# Shaping a nanobody's side chains to fit a DUF2007 domain

How can one binding surface accommodate both greasy and charged groups? This site, on a bacterial DUF2007 domain-containing protein, presents a helical face where tryptophan and leucine lie beside glutamate, along with strands and loops bearing lysine, arginine and exposed backbone. A binder has to cover the nonpolar patches without depriving nearby polar groups of partners.

Our binder is a 120-residue nanobody, whose three variable loops are called CDR1, CDR2 and CDR3. All structures and effects on binding described here are computed, and none has been tested by experiment.

Target sequence: MAFSLFRVKYVPVYTAFDVNRAWIVQEKLLCNGIKASIEVESCTQADLCASKASYSVCVPGNKANKAKELLDK

Starting nanobody: EVQLVESGGGLVQAGGSLRLSCAASGFTLEGASTYWYRQAPGKEREWVAAIQPGLPGRYADSVKGRFTISRDNSKNTVYLQMNSLKPEDTAVYYCNVNRRDEDSYVDDYWGQGTQVTVSS

Predicted structure:
């Protein structure tokens, strides 16, 4: 049985408008043992924005400092 | 109740192929992110592949070009097609599924693993 009683909030540690940049960051974190996901935010007001999605690489909140340190290297 | 069941492991000669399955019950995989990890004896668990909604599969450098992750929504199952297998691929392979809610909380589920053994 796969079950978790504790839910973890994921927080962004990197945001880009280019999914390839987000993938590189996500892969770096994953290869270094830090779970990372990409969250997509779409702009729905076409007249007021570039109609670009943003891509945030998110990690568990308790790993955010470690993730940011790894990404600064 | 959420369950993840991996299957498809076994013994295979180097150069061979296997397809692993991760079948989910209790929730829908379509909106979730699925990861494959593996762990060889005496080593730490390492990430292998990931598939997220609306994004192409991503792979660790050690398996890129040899492994393909895919999802069949009608069967609520994620697959890992492993080609050109090497003895270094010998490990227990784990399916991991993350589902995010509207508040950015993530449910994190793991299967029990399936053994892959690649003989030289």
């Amino acid at each position: 049985m796969a079950f978790s009683l504790f839910r973890v909030k994921y927080v962004p540690v990197y945001t880009a408008f280019d999914v390839n940049r987000a993938w590189i960051v996500q892969e770096k974190l994953l290869c270094n043992g830090i779970k990372a996901s990409i969250e997509v935010e779409s702009c729905t007001q076409a007249d007021l924005c570039a109609s670009k999605a943003s891509y945030s690489v998110c990690v568990p909140g308790n790993k955010a400092n470690k993730a940011k340190e790894l990404l600064d290297k | 109740e959420v369950q993840l069941v991996e299957s498809g492991g076994g013994l295979v000669q180097a150069g061979g192929s296997l397809r692993l399955s991760c079948a989910a019950s209790g929730f829908t995989l379509e909106g979730a992110s699925t990861y494959w990890y593996r762990q060889a004896p005496g080593k730490e668990r390492e990430w292998v592949a990931a598939i997220q909604p609306g994004l192409p599969g991503r792979y660790a450098d050690s398996v890129k070009g040899r492994f393909t992750i895919s999802r069949d929504n009608s069967k609520n199952t994620v697959y890992l097609q492993m080609n050109s297998l090497k003895p270094e691929d010998t490990a227990v392979y784990y399916c991991n599924v993350n589902r995010r809610d509207e508040d950015s909380y993530v449910d994190d589920y793991w299967g029990q693993g399936t053994q892959v053994t690649v003989s030289s």

Residues are numbered sequentially along each chain, without an antibody numbering scheme. Each step makes a mutation in the nanobody and compares the result with the parent sequence, meaning the best design so far.

## 1. N98L

Predicted affinity is essentially unchanged by N98L. Asn98, in CDR3, only grazes the target's Tyr10 and Lys35, whereas leucine packs against both. Meanwhile, the nanobody's Ser104 loses its packing on target Lys9 and its backbone hydrogen bond to Tyr10. The gain and the loss may cancel, and the parent sequence stays as it is.

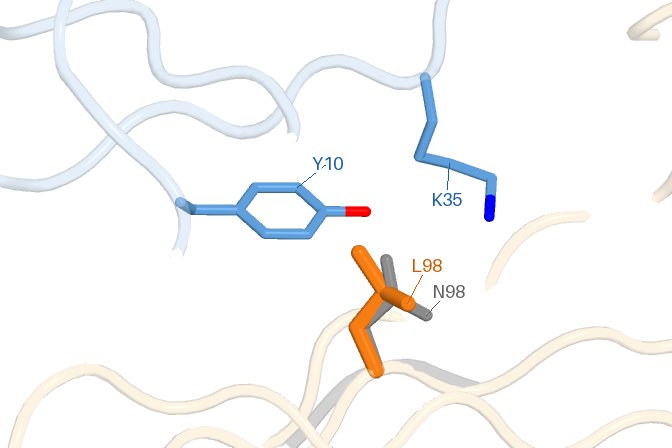
N98L beside target Tyr10 and Lys35, with the old side chain in gray, the new one in orange and the target's residues in blue. Only one of the repeated predictions is pictured each time, with dashes for its possible hydrogen bonds; a bond that most other predictions lack is treated as absent in the text.

## 2. Q52F

The calculation disfavors Q52F. In CDR2, Gln52 hydrogen-bonds to the target's Gln26 and the backbone of Ile38, while packing against Ser37 and Ile38. Phenylalanine is bulkier, and its ring can make neither hydrogen bond, which may be why the model finds no reliable binding arrangement. Gln52 stays.

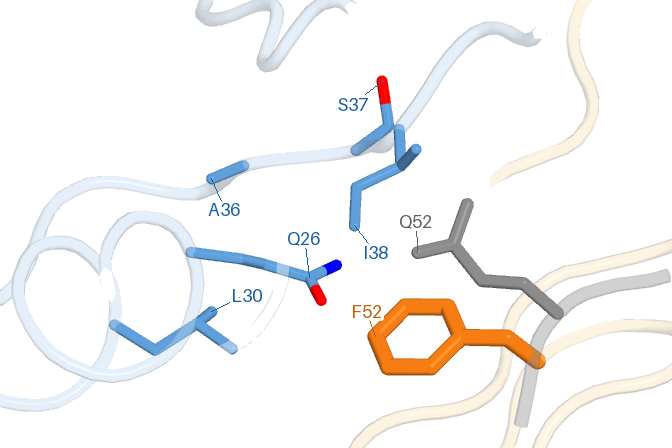
Q52F with target Gln26, Leu30, Ala36, Ser37 and Ile38.

## 3. D108K

With D108K, the nanobody is predicted to bind more weakly. Asp108 in CDR3 forms a salt bridge, a close pairing of opposite charges, with the target's Lys35. The mutant cannot be placed with confidence, so its contacts are unknown, but setting one lysine near another would plausibly turn attraction into repulsion. The aspartate is retained.

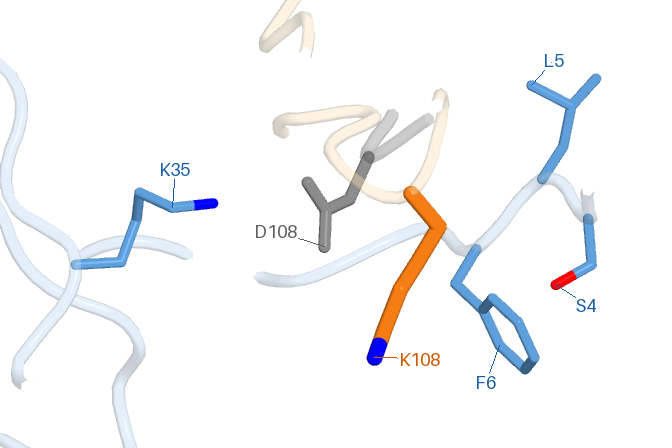
D108K with target Ser4, Leu5, Phe6 and Lys35.

## 4. L55D

L55D lowers predicted affinity and is set aside. Leu55 in CDR2 rests against the target's Ile38, while aspartate touches Trp23 instead. The nanobody also loses the packing of Gln52 on target Ser37 and of Ser104 on target Lys9. A charged group gives up favorable contact with water when it approaches nonpolar side chains, and these neighbors probably offer little in return.

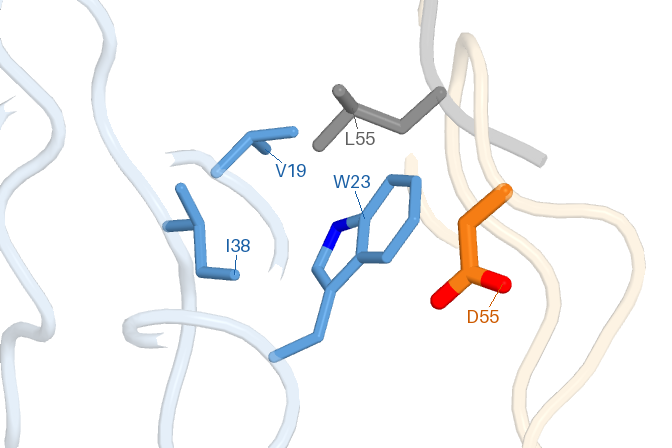
L55D with target Val19, Trp23 and Ile38.

## 5. Y35N

Predicted binding is much weaker with Y35N. Tyr35 of CDR1 does two jobs: it packs against the target's Leu30 and Lys35, and it hydrogen-bonds to the backbone of Ala36. Asparagine can form hydrogen bonds too, but it probably lacks the reach and broad surface needed here. No dependable model of the complex emerges, and tyrosine stays.

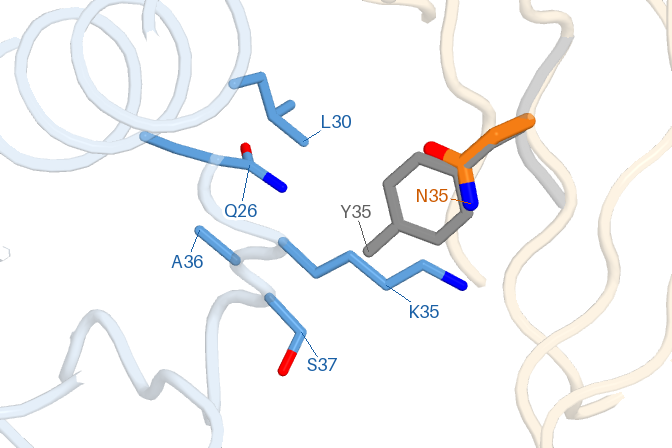
Y35N with target Gln26, Leu30, Lys35, Ala36 and Ser37.

## 6. Y59I

The calculation is about indifferent to Y59I. This CDR2 position has only marginal contact with the target's Glu27, whether it holds tyrosine or isoleucine. With so little interaction to gain or lose, the swap seems to matter little, and the parent sequence is kept.

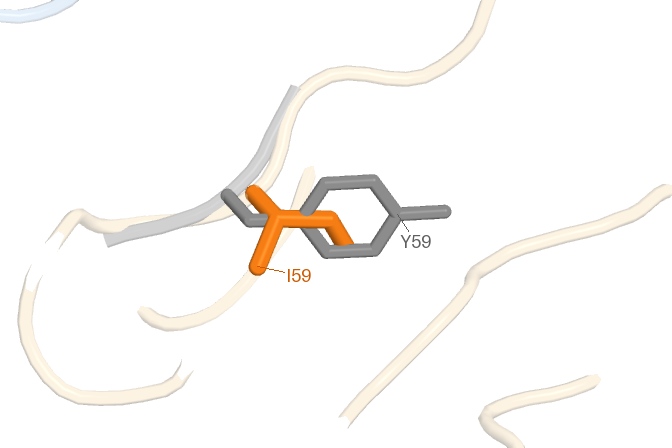
Y59I, with no target residue near enough to be drawn.

## 7. Y35S

Y35S makes the nanobody far less likely to bind, by the model, and is dropped. Serine keeps a hydroxyl group but holds it close to the main chain, with no ring to cover the target's Leu30 and Lys35. Again the bound arrangement is uncertain. A hydroxyl alone seems insufficient without the ring that carries it out toward the target's Ala36.

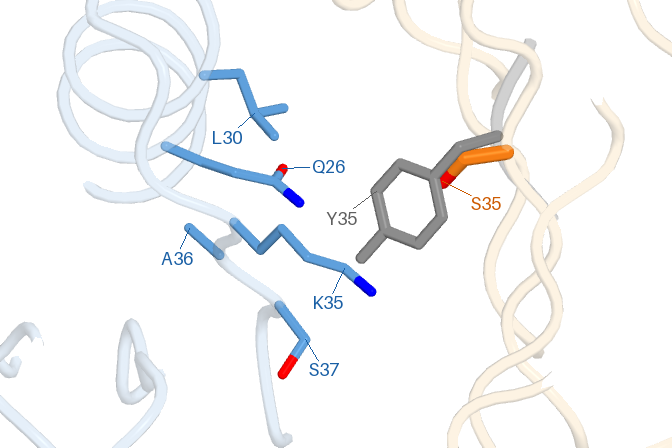
Y35S with target Gln26, Leu30, Lys35, Ala36 and Ser37.

## 8. Y35R

Y35R is strongly disfavored by the calculation. Arginine has the length that asparagine and serine lack, yet it also yields no trustworthy complex. It replaces tyrosine's rigid ring with a flexible chain and could bring positive charge near the target's Lys35. Reach alone is apparently not enough, and Tyr35 remains.

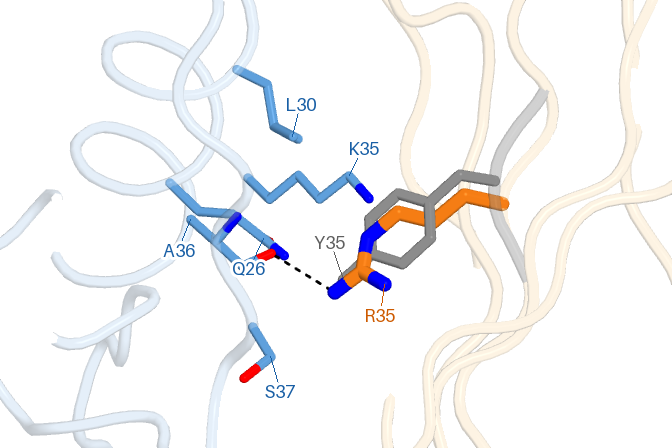
Y35R with target Gln26, Leu30, Lys35, Ala36 and Ser37.

## 9. P56I

Predicted affinity increases with P56I, which joins the parent sequence. Both proline and isoleucine at this CDR2 position pack against the target's Trp23, so the contacts alone do not explain the gain. The branched isoleucine may fit the indole ring better, or removing proline's backbone constraint may let the loop settle more comfortably.

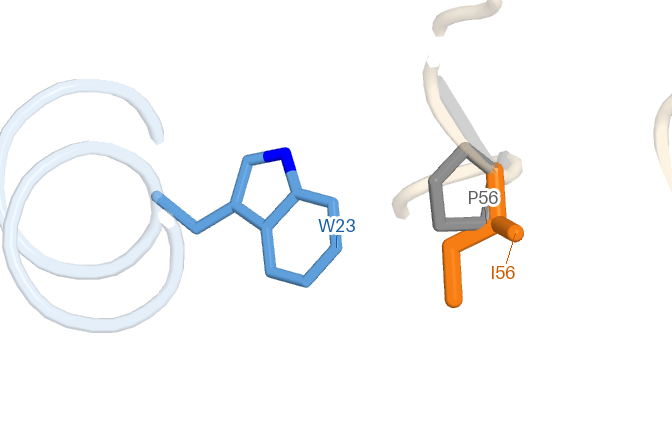
P56I beside target Trp23.

## 10. Y35W

The Y35W variant is predicted to bind more weakly and is not kept. Tryptophan preserves the packing on target Leu30 and Lys35 and adds Ser37, but the hydrogen bond to the Ala36 backbone disappears. Elsewhere, the nanobody's Arg58 stops packing on target Glu27, and its Asp61 comes close to that same negative charge. The penalty is smaller than for the nonaromatic replacements, suggesting that a ring does part of the job and tyrosine's size and hydroxyl complete it.

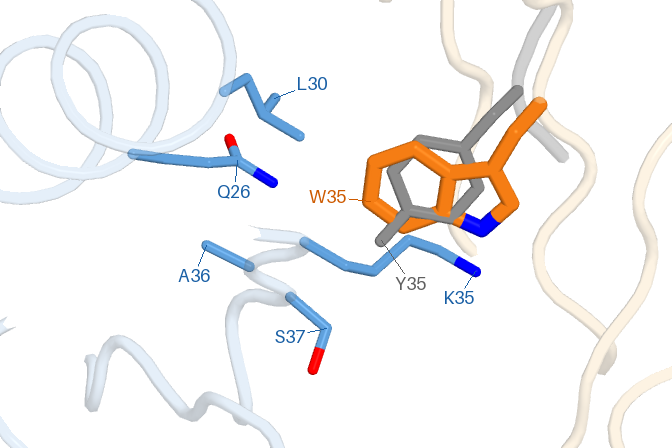
Y35W with target Gln26, Leu30, Lys35, Ala36 and Ser37.

## 11. Q52E

The calculation favors Q52E, and the parent sequence now carries P56I+Q52E. Glutamate has nearly the shape of glutamine and keeps the hydrogen bonds to target Gln26 and the Ile38 backbone, as well as the packing on Ile38. It also packs on Ser37, a contact Gln52 had at the start but lacks after P56I, and the nanobody's Leu55 gains contact with target Val19. No new salt bridge appears. Unlike phenylalanine, glutamate preserves the polar fit, and its charged group may accept hydrogen bonds more strongly.

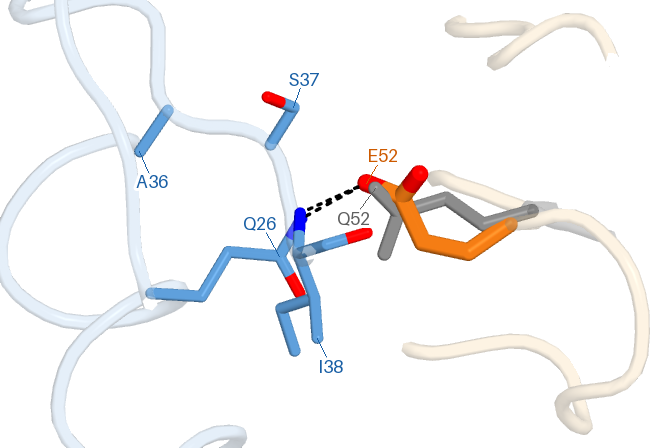
Q52E with target Gln26, Ala36, Ser37 and Ile38.

## 12. N96D

N96D leaves predicted binding about where it was. In CDR3, the hydrogen bond from Asn96 to the target's Lys35 becomes a salt bridge. That sounds like an upgrade, but the nanobody's Asp108 already pairs with this lysine, and the cost of drawing another charge out of water may offset the attraction. Asn96 stays.

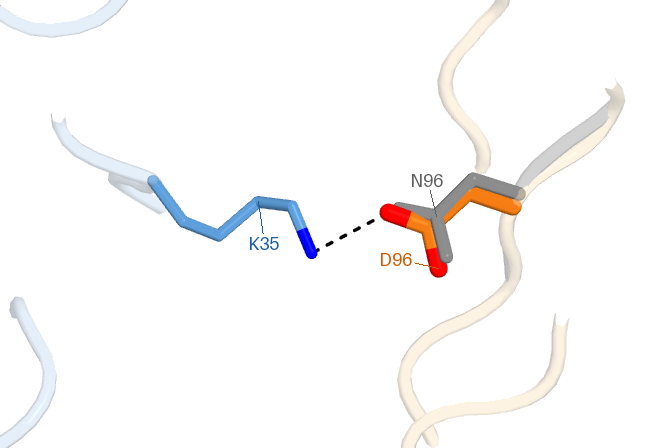
N96D beside target Lys35.

## 13. S33R

By the model, S33R makes binding less likely. Ser33 in CDR1 hardly reaches the target's Ser37. Arginine packs against it, hydrogen-bonds to the Ile38 backbone and forms a salt bridge with Glu39. However, the nanobody's Tyr35 and Tyr37 both lose their packing on target Lys35, and Asn98 loses a hydrogen bond to target Tyr10. The long side chain seems to win its own contacts by unsettling more valuable ones, so serine is kept.

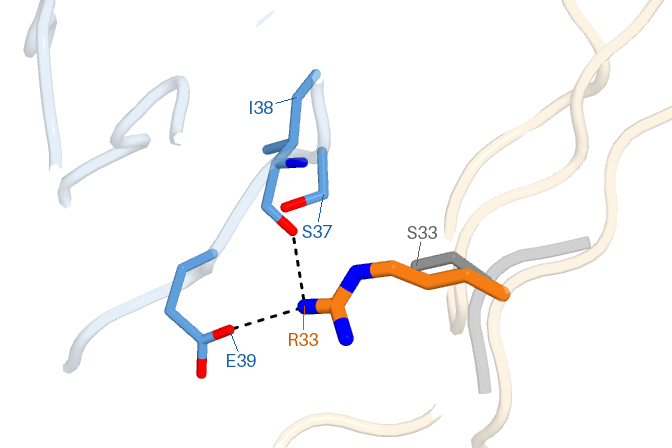
S33R with target Ser37, Ile38 and Glu39.

## 14. Y105D

Predicted affinity decreases with Y105D, and the parent sequence stands. Tyr105 in CDR3 lies along the target's Arg7, Val8 and Lys9. Aspartate forms salt bridges with Arg7 and Lys9 but packs only on Arg7, and the neighboring Ser104 also loses its packing on Lys9. New contacts appear toward the target's N-terminus, from nanobody Asp108, Trp110 and Gln112, without making up the difference. Arginine and lysine have long hydrocarbon stems, and covering them with a ring may be worth more here than pairing their charges.

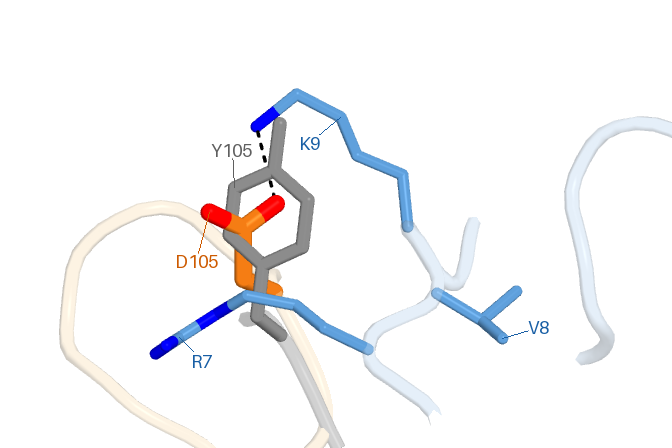
Y105D with target Arg7, Val8 and Lys9.

## 15. R58E

R58E causes a large drop in predicted affinity and is discarded. Arg58 in CDR2 packs on the target's Trp23 and Glu27 and forms a salt bridge with the latter. Glutamate still touches Trp23 but puts negative charge beside Glu27, which the nanobody's Asp61 now approaches as well. The nanobody's Leu55 also trades target Trp23 for Val40. Replacing an attraction with a cluster of like charges is the likely cause.

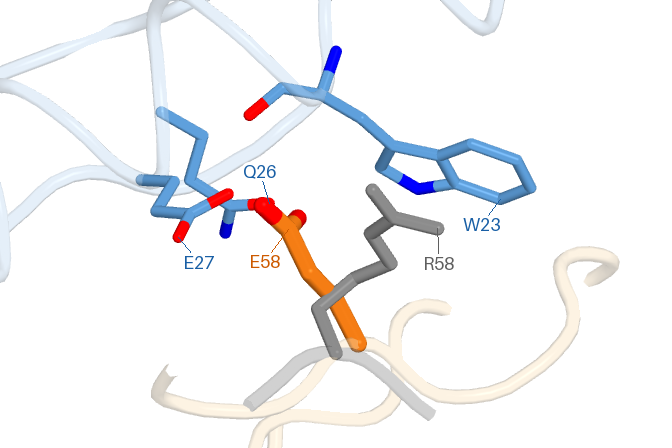
R58E with target Trp23, Gln26 and Glu27.

## 16. I56P

Predicted binding is weaker after I56P, which restores the original proline. Either residue still packs on the target's Trp23, so the contacts again leave the reason open. The comparison does show that the calculated preference for isoleucine holds with Glu52 present, and Ile56 is retained.

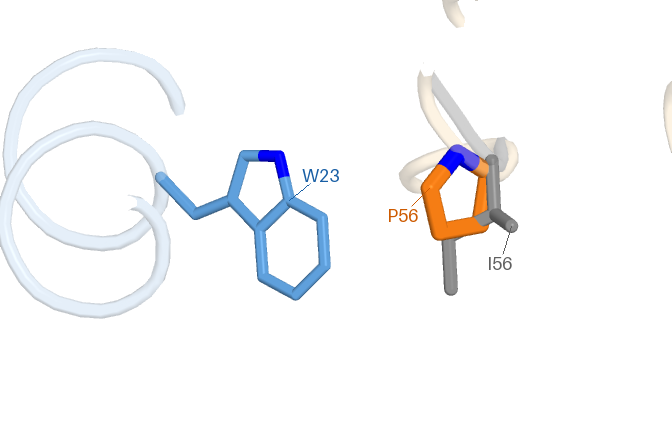
I56P beside target Trp23.

## 17. R100L

R100L is disfavored by the calculation. Arg100 in CDR3 packs against the target's Glu39 and forms a salt bridge with it. The shorter, uncharged leucine only brushes Glu39 and Tyr10, apparently giving up a charge pair without finding useful packing in exchange. Arginine stays.

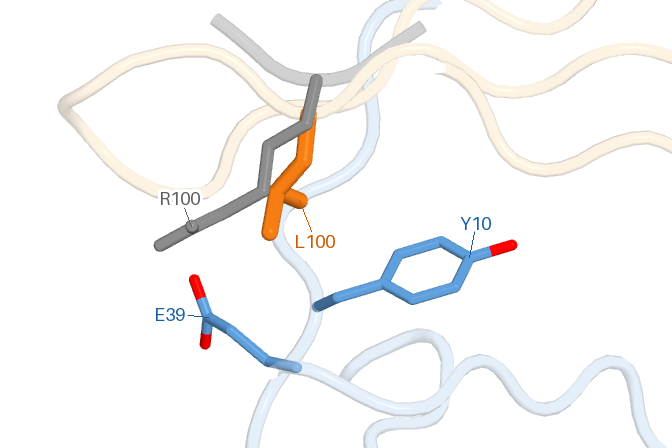
R100L with target Tyr10 and Glu39.

## 18. D107F

The nanobody is predicted to bind more tightly with D107F, making the parent sequence P56I+Q52E+D107F. Asp107 in CDR3 touches the target's Leu5 and forms a salt bridge with Arg7. Phenylalanine gives up both interactions and packs against Arg7 instead. The nanobody's Asp101, which already pairs with that arginine, now packs on it too. With one acidic partner in place, Arg7 may be better served by an aromatic face than by a second, echoing step 14.

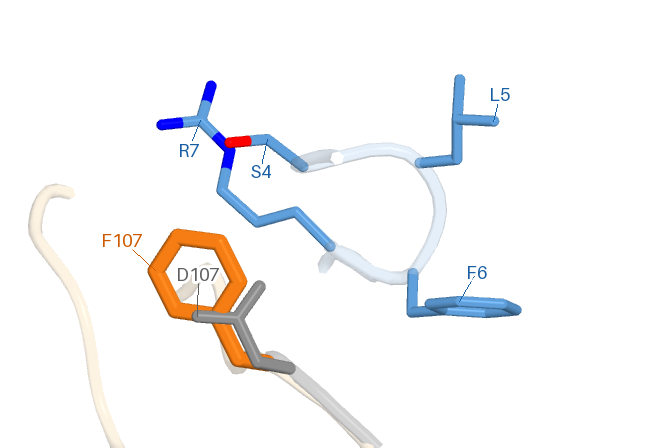
D107F with target Ser4, Leu5, Phe6 and Arg7.

## 19. L55R

With L55R, predicted binding becomes far weaker, so leucine stays. In this parent sequence, Leu55 packs against the target's Val19, Trp23 and Ile38, while arginine keeps only Trp23. The nanobody's Glu52 loses its packing on Ser37 and its hydrogen bond to the Ile38 backbone, and framework residue Trp47 loses contact with target Glu27. Both charges have now fared poorly at position 55, suggesting that this patch calls for a nonpolar side chain.

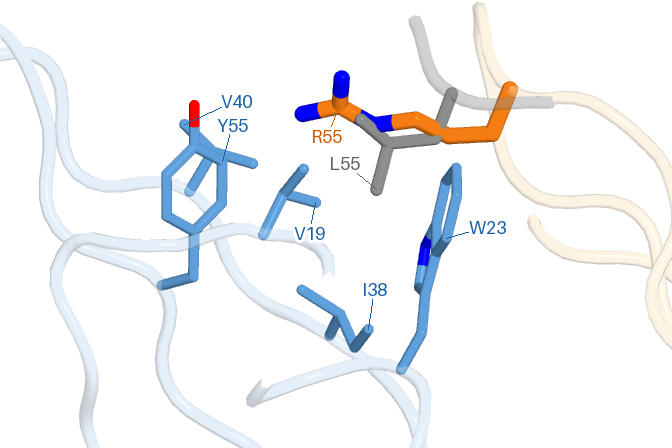
L55R with target Val19, Trp23, Ile38, Val40 and Tyr55.

## The resulting design and what the target asks for

The best design carries Q52E+P56I+D107F. The calculation favors it by a wide margin over the starting nanobody, and its interface is modeled with confidence.

Final sequence: EVQLVESGGGLVQAGGSLRLSCAASGFTLEGASTYWYRQAPGKEREWVAAIEPGLIGRYADSVKGRFTISRDNSKNTVYLQMNSLKPEDTAVYYCNVNRRDEDSYVFDYWGQGTQVTVSS

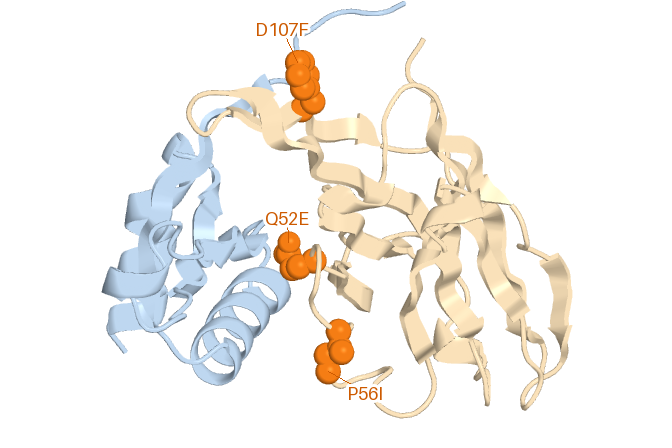
The whole final complex, with the target in pale blue, the nanobody in pale orange and the side chains that differ from the start as orange spheres.

Around the target's helical face, the predictions favor nonpolar cover from the nanobody: Leu55 against Val19, Trp23 and Ile38, and Ile56 against Trp23. Tyrosine is preferred at position 35 over every alternative tried, probably because it combines packing with a backbone hydrogen bond. Position 52 suits a polar side chain that reaches target Gln26 and the Ile38 backbone, with glutamate ahead of glutamine.

The predictions also favor keeping the nanobody's Arg58 opposite Glu27, Arg100 opposite Glu39 and Asp108 opposite Lys35. Along the target strand from Arg7 to Lys9, they prefer aromatic residues to aspartate at nanobody positions 105 and 107, with Asp101 supplying a countercharge. Framework residues Tyr37, Trp47 and Lys64, and the backbone hydrogen bonds of Ser104 and Val106, complete the modeled interface, though no step tests them directly.

The changes to avoid, by these calculations, are charge at position 55, reversed charge at 58 or 108, loss of the charge at 100, proline at 56, phenylalanine at 52, arginine at 33 and replacement of Tyr35. New salt bridges at positions 33, 96 and 105 bring no predicted gain, so judge each added contact together with whatever it displaces.